# Designing a nanobody against Thiomicrorhabdus acyl-CoA-binding protein

Target, acyl-CoA-binding protein from Thiomicrorhabdus: MSTPEPQNLSEALELYNDLYALTSQTQGFPYAEECLLSALYRQATIGDCIGSRPSRKEYFERHKFDVWHELKGMPQEDAEVLFIQELMRVNQELTQTIETTAA

Starting nanobody, numbered sequentially along the chain: QVKLQESGGGLVQPGESLTLSCAVSVRLSDFYIVGWYRQAPGKQREMVASIWLKGLAFYLDSVKGRFTVSRDNTKNTVKLQMNSLKPEDTAIYYCNAVRVSSGTLYDYWGQGTQVTVSS

Nothing here has been measured: every structure and every effect on binding is a model's prediction.

## Variant 1

Binder Tyr32 (CDR1) packs against target Met74, Asp78 and Leu82 and hydrogen-bonds to Asp78. In CDR3, Ser101 grazes Asp78 and Ser102's backbone bonds to it. What does p.Tyr32Leu + p.Ser101Gly + p.Ser102Gly do to the interaction?

Prediction: It loosens greatly, leaving no reliable pose. Leucine lacks tyrosine's hydroxyl, and two glycines may make CDR3 too flexible.

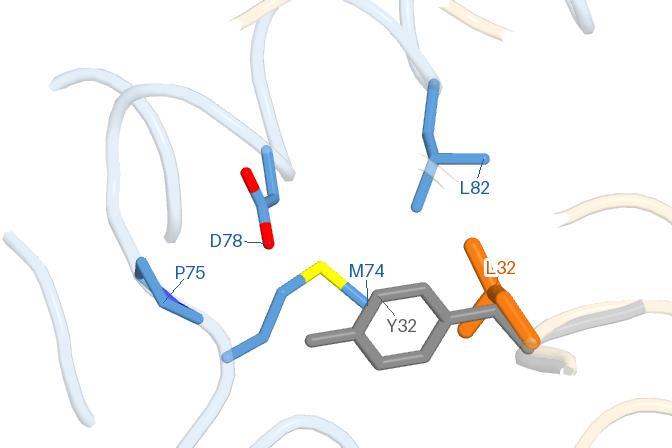
Substitution p.Tyr32Leu, overlaid on the earlier pose near Met74, Asp78 and Leu82, with the old side chain gray, the new orange and target residues blue. Each close-up shows one of several predicted models, with close polar atoms joined by dashes; only those that persist from model to model count as bonds in the text.

## Variant 2

In CDR2, Trp52 rests on target Leu36, Leu40, Leu71 and Glu86, while Gly55 has no steady partner. CDR3's Leu105 meets target Gln85. Does p.Trp52Tyr + p.Gly55Ser + p.Leu105Tyr improve recognition?

Prediction: Yes, and all three are carried forward. Tyr52 keeps Leu36 and hydrogen-bonds to Glu86, Ser55 brushes Glu70, and Tyr105 spans Val81, Leu82 and Gln85. Binder Leu53 gains Leu71, while Ile33 eases off Leu82. Tyr105's broader packing may contribute.

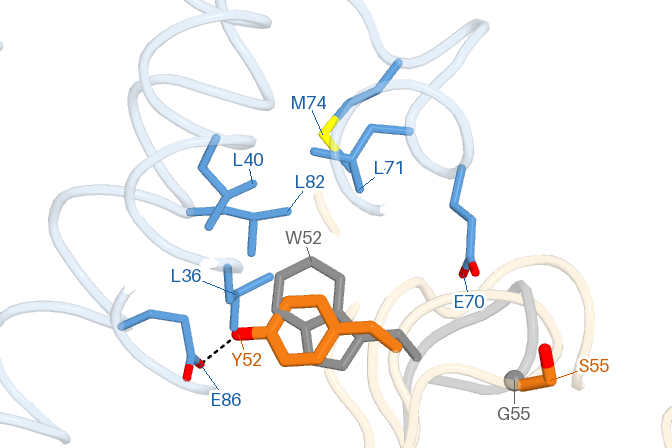
Substitutions p.Trp52Tyr + p.Gly55Ser near target Leu36, Glu70 and Glu86.

## Variant 3

Binder Ser55 brushes target Glu70, and Gly103's backbone hydrogen-bonds to target Asp78. Does p.Ser55Gly + p.Gly103Tyr make the binder stick better?

Prediction: No, binding is far worse, with no dependable pose. The starting design docks with Gly55, so suspicion falls on a bulky ring crowding CDR3.

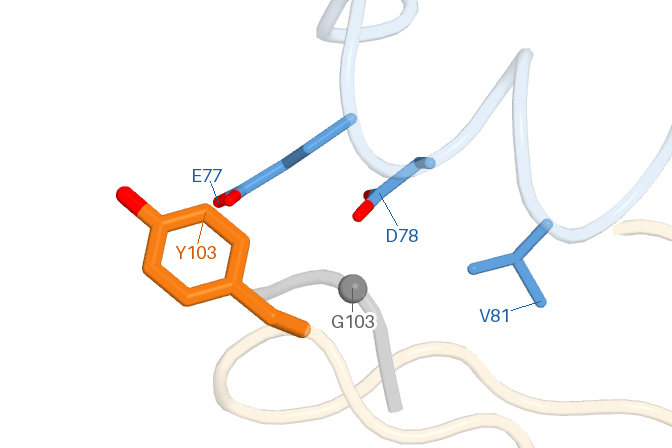
Substitution p.Gly103Tyr, overlaid on the earlier pose near target Glu77, Asp78 and Val81.

## Variant 4

Binder Ile33 (CDR1) skims target Leu82 and Glu86, Phe58 (CDR2) packs against Ala32 and Leu36, and Ser101 grazes Asp78. Is p.Ile33Met + p.Phe58Tyr + p.Ser101Leu the better binder?

Prediction: No, it is worse. Tyr58 hydrogen-bonds to Ala32's backbone but leaves Leu36, and Met33 and Leu101 find no steady partners. Binder Tyr32 trades its hold on Asp78 for Leu40, probably a poor exchange.

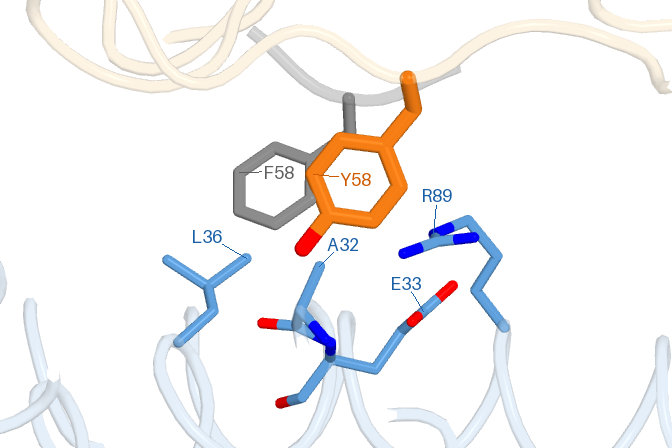
Substitution p.Phe58Tyr near target Ala32, Glu33 and Leu36.

## Variant 5

Binder Tyr52 touches target Leu36 and hydrogen-bonds to Glu86; Tyr59 (CDR2) has no steady contact. How does p.Tyr52Trp + p.Tyr59Phe affect the interaction?

Prediction: It tightens, and both substitutions stay. Trp52 covers Leu36, Leu40, Leu82 and Glu86, while Phe59 remains unengaged. The larger ring likely suits this leucine-rich patch, suggesting that variant 2 improves despite its Tyr52.

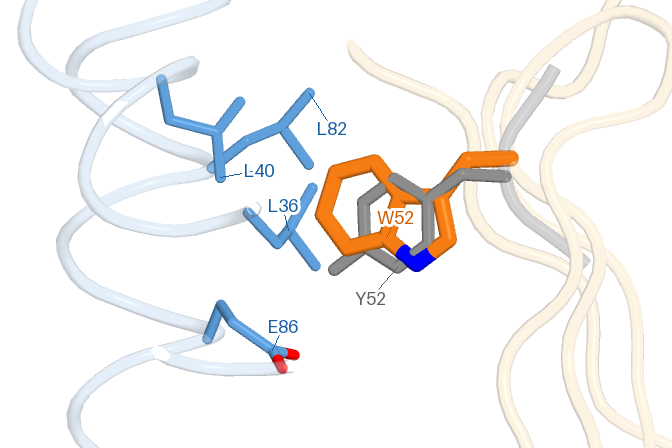
Substitution p.Tyr52Trp near target Leu36, Leu40, Leu82 and Glu86.

## Variant 6

Binder Leu53 (CDR2) contacts target Leu71 and Met74. Val100 (CDR3) sits on Asp78, Val81 and Leu82, and Tyr105 on Val81, Leu82 and Gln85. Is recognition better with p.Leu53Met + p.Val100Gln + p.Tyr105Leu?

Prediction: No, it worsens sharply. Met53 keeps both partners, Leu105 shifts from Gln85 to Asp78, and binder Leu56 gains Val67. Gln100 hydrogen-bonds to Asp78 but abandons Val81 and Leu82, and Gly103's backbone bond disappears. A polar group seems a poor replacement for that hydrophobic packing.

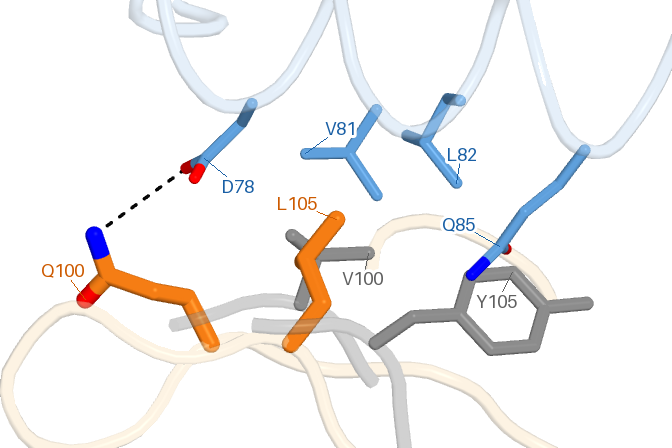
Substitutions p.Val100Gln + p.Tyr105Leu near target Asp78, Val81, Leu82 and Gln85.

## Variant 7

Binder Val34 (CDR1) has no steady contact, Leu56 (CDR2) leans on target Glu70, and Phe58 on Ala32 and Leu36. Does p.Val34Ala + p.Leu56Ile + p.Phe58Val strengthen binding?

Prediction: Yes, and this becomes the best design so far. Ala34 stays unengaged, Ile56 reaches Val67 and Glu70, and Val58 meets Glu33. Glu70 now hydrogen-bonds to the backbones of binder Lys54 and Ser55 and to Ser55's hydroxyl. The compact branched residues may let CDR2 settle closer.

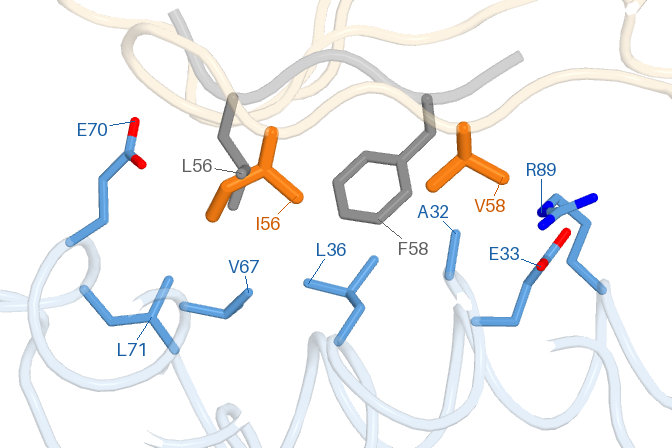
Substitutions p.Leu56Ile + p.Phe58Val near target Glu33, Val67 and Glu70.

## Variant 8

Binder Ser102 grazes target Glu77 and Asp78, and Gly103's backbone bonds to Asp78. Does p.Ser102Leu + p.Gly103Val outperform the best design so far?

Prediction: No, it is far worse and has no reliable pose. As in variant 3, a side chain at 103 may obstruct the backbone's approach to Asp78.

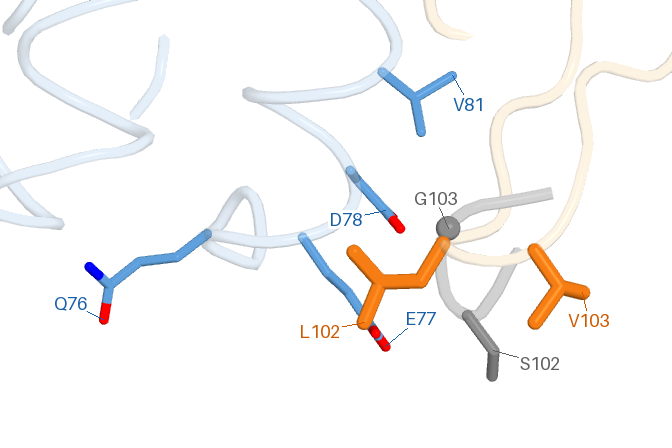
Substitutions p.Ser102Leu + p.Gly103Val, overlaid on the earlier pose near target Glu77 and Asp78.

## Variant 9

Binder Tyr32 holds target Met74, Asp78 and Leu82, Ser55 bonds to Glu70, and Ser101 grazes Asp78. What does p.Tyr32Arg + p.Ser55Asp + p.Ser101Gln do to the interaction?

Prediction: It loosens drastically, and the pose becomes uncertain. Asp55 could repel Glu70, and arginine may not reproduce tyrosine's flat packing.

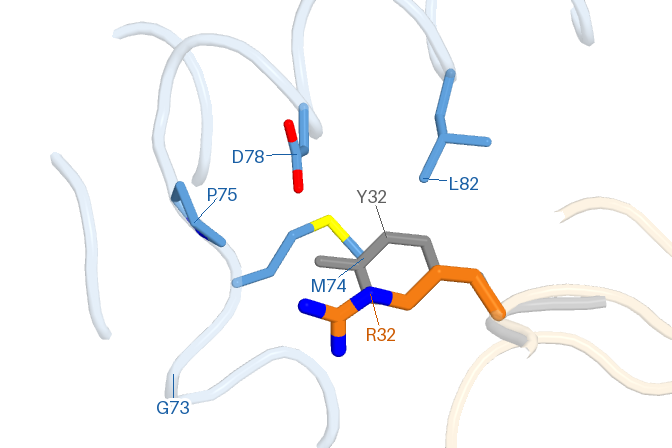
Substitution p.Tyr32Arg, overlaid on the earlier pose near target Met74, Asp78 and Leu82.

## Variant 10

Binder Ile33 and Ser101 lightly touch target Leu82 and Asp78, respectively. Does p.Ile33Thr + p.Ser101Ala improve recognition?

Prediction: No, recognition worsens. Thr33 has no steady partner and Ala101 still grazes Asp78. Such small contact changes leave the decline unexplained.

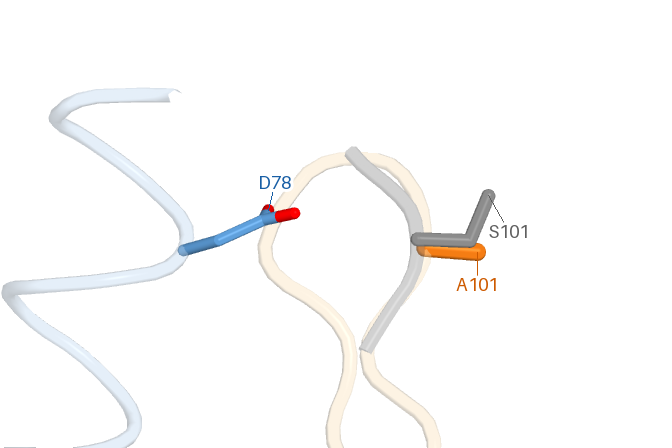
Substitution p.Ser101Ala beside target Asp78.

## Variant 11

Binder Ser55 bonds to target Glu70, Val58 meets Glu33, and Val100 packs against Asp78 and Leu82. Does p.Ser55Arg + p.Val58Gln + p.Val100Lys help the binder stick?

Prediction: No, binding is much worse, with no convincing pose. Despite the acidic partners, these long polar side chains may not fit where small ones sit.

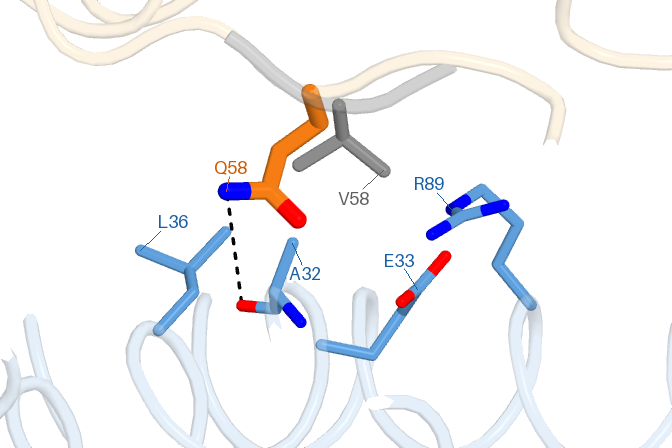
Substitution p.Val58Gln near target Ala32, Glu33 and Leu36.

## Variant 12

Binder Trp52 covers target Leu36, Leu40, Leu82 and Glu86, and Ser55 bonds to Glu70. Is p.Trp52Lys + p.Ser55His the better binder?

Prediction: No, it is far worse. Lys52 forms a salt bridge with Glu86 but loses Leu40 and Leu82 and nears the like-charged target Arg89. His55 only brushes Glu70. Binder Tyr32 releases Asp78, and framework Met47 releases Arg89. New contacts from binder Ile33, Leu53 and Ser102 apparently cannot compensate.

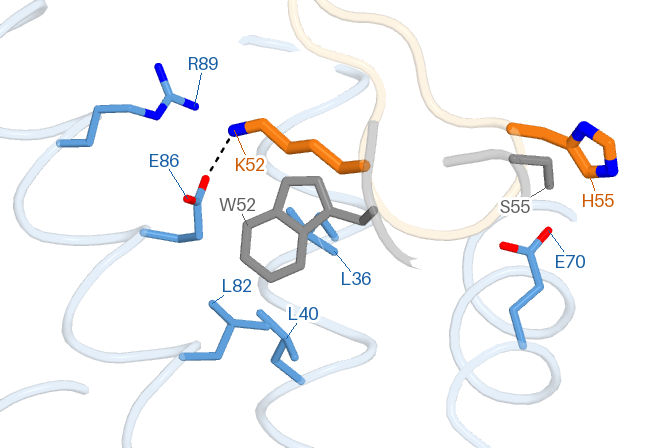
Substitutions p.Trp52Lys + p.Ser55His near target Leu36, Glu70, Glu86 and Arg89.

## Variant 13

Binder Ser55 bonds to target Glu70 through backbone and hydroxyl, and Val58 touches Glu33. How does p.Ser55Gln + p.Val58Tyr affect the interaction?

Prediction: It loosens greatly. Tyr58 reaches Ala32 and Leu36, but Gln55 has no steady contact, binder Lys54 loses Glu70, and Ile56 loses Val67. Larger residues probably unseat CDR2.

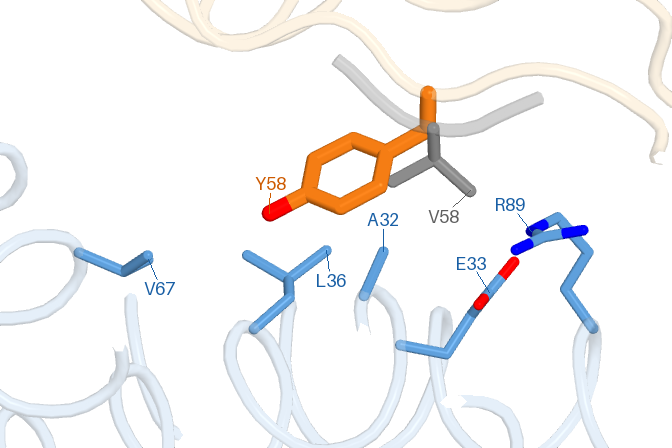
Substitution p.Val58Tyr near target Ala32, Leu36 and Val67.

## Variant 14

Binder Val58 meets target Glu33, and Ser102 skims Glu77 and Asp78. Is recognition better with p.Val58His + p.Ser102Arg?

Prediction: No, it worsens. His58 packs against Ala32, Glu33 and Leu36, while Arg102 only skims the two acids, forming no salt bridge. The contacts offer no clear explanation.

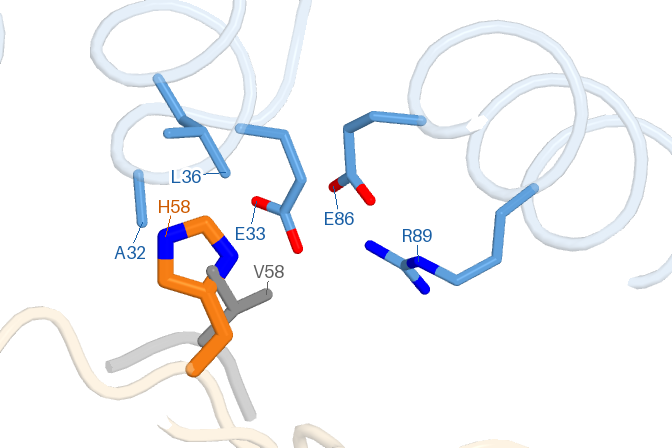
Substitution p.Val58His near target Ala32, Glu33 and Leu36.

## Variant 15

Binder Ile56 touches target Val67 and Glu70, Ala57 (CDR2) grazes Ala32, and Tyr105 spans Val81, Leu82 and Gln85. Does p.Ile56Phe + p.Ala57Gly + p.Tyr105Met strengthen binding?

Prediction: No, binding is much weaker. Phe56 contacts Ala32, Leu36, His63 and Val67, Gly57 still grazes Ala32, and Met105 loses Leu82. Both CDR2 backbone bonds to Glu70 vanish, perhaps because the ring displaces the loop.

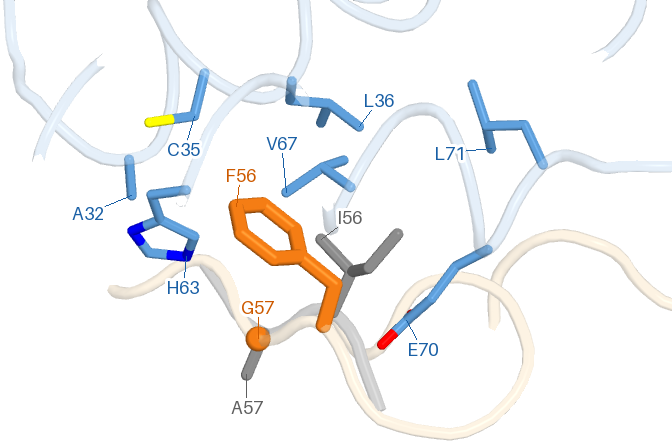
Substitutions p.Ile56Phe + p.Ala57Gly near target Ala32, Leu36, His63 and Val67.

## Variant 16

Binder Trp52 covers the target's leucine patch, Ser55 bonds to Glu70, and Tyr105 spans Val81, Leu82 and Gln85. Is p.Trp52Tyr + p.Ser55Gly + p.Tyr105Leu the better binder?

Prediction: No, it is far worse. Tyr52 keeps only Leu36, Leu105 only Gln85, and Gly55 and binder Lys54 lose Glu70. Binder Ser102 gains a backbone bond to Asp78, likely too little to offset three weakened sites.

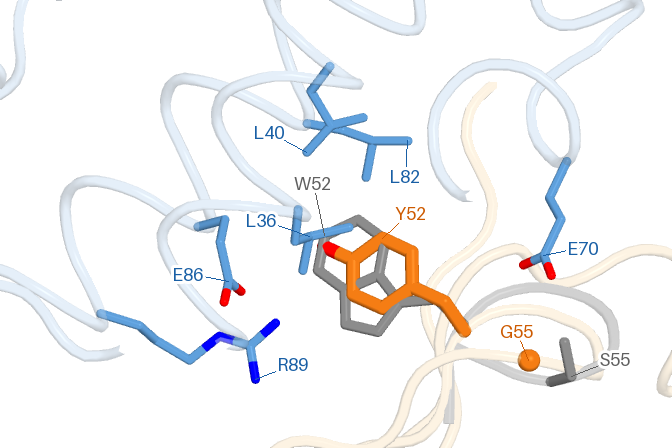
Substitutions p.Trp52Tyr + p.Ser55Gly near target Leu36, Leu40 and Glu70.

## What this target wants

The best design overall is variant 7, which has a confidently modelled interface and is predicted to bind far better than the start. It carries p.Val34Ala + p.Gly55Ser + p.Leu56Ile + p.Phe58Val + p.Tyr59Phe + p.Leu105Tyr.

Final sequence: QVKLQESGGGLVQPGESLTLSCAVSVRLSDFYIAGWYRQAPGKQREMVASIWLKSIAVFLDSVKGRFTVSRDNTKNTVKLQMNSLKPEDTAIYYCNAVRVSSGTYYDYWGQGTQVTVSS

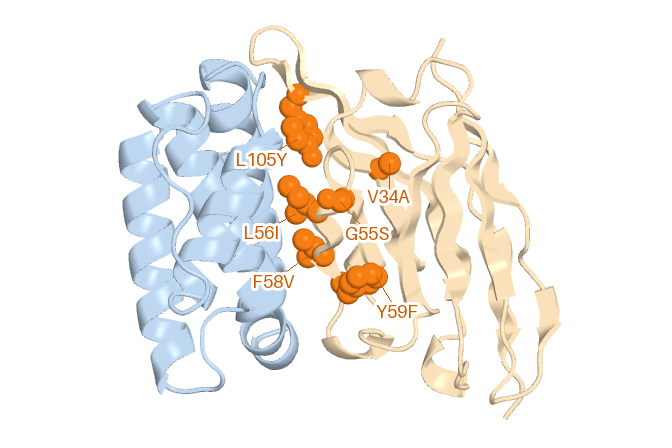
The final complex, with the target pale blue, the binder pale orange and side chains that differ from the start as orange spheres.

No substitution is tested alone, so each preference is an inference. The predictions favor large aromatics on the target's hydrophobic surface: binder Trp52 on Leu36, Leu40 and Leu82, Tyr105 on Val81, Leu82 and Gln85, and Tyr32 on Met74 and Leu82. Binder Leu53 and Val100 add nonpolar packing, and Met47 rests on target Arg89.

They also favor neutral hydrogen-bond donors for two target acids. Asp78 takes binder Tyr32's side chain and Gly103's backbone, while Glu70 takes Ser55 and the Lys54 backbone, with compact Ile56 and Val58 nearby.

They disfavor any side chain at binder position 103, bulk at 55, 56 or 58, long polar residues at 100, and charges added simply because the target is acidic.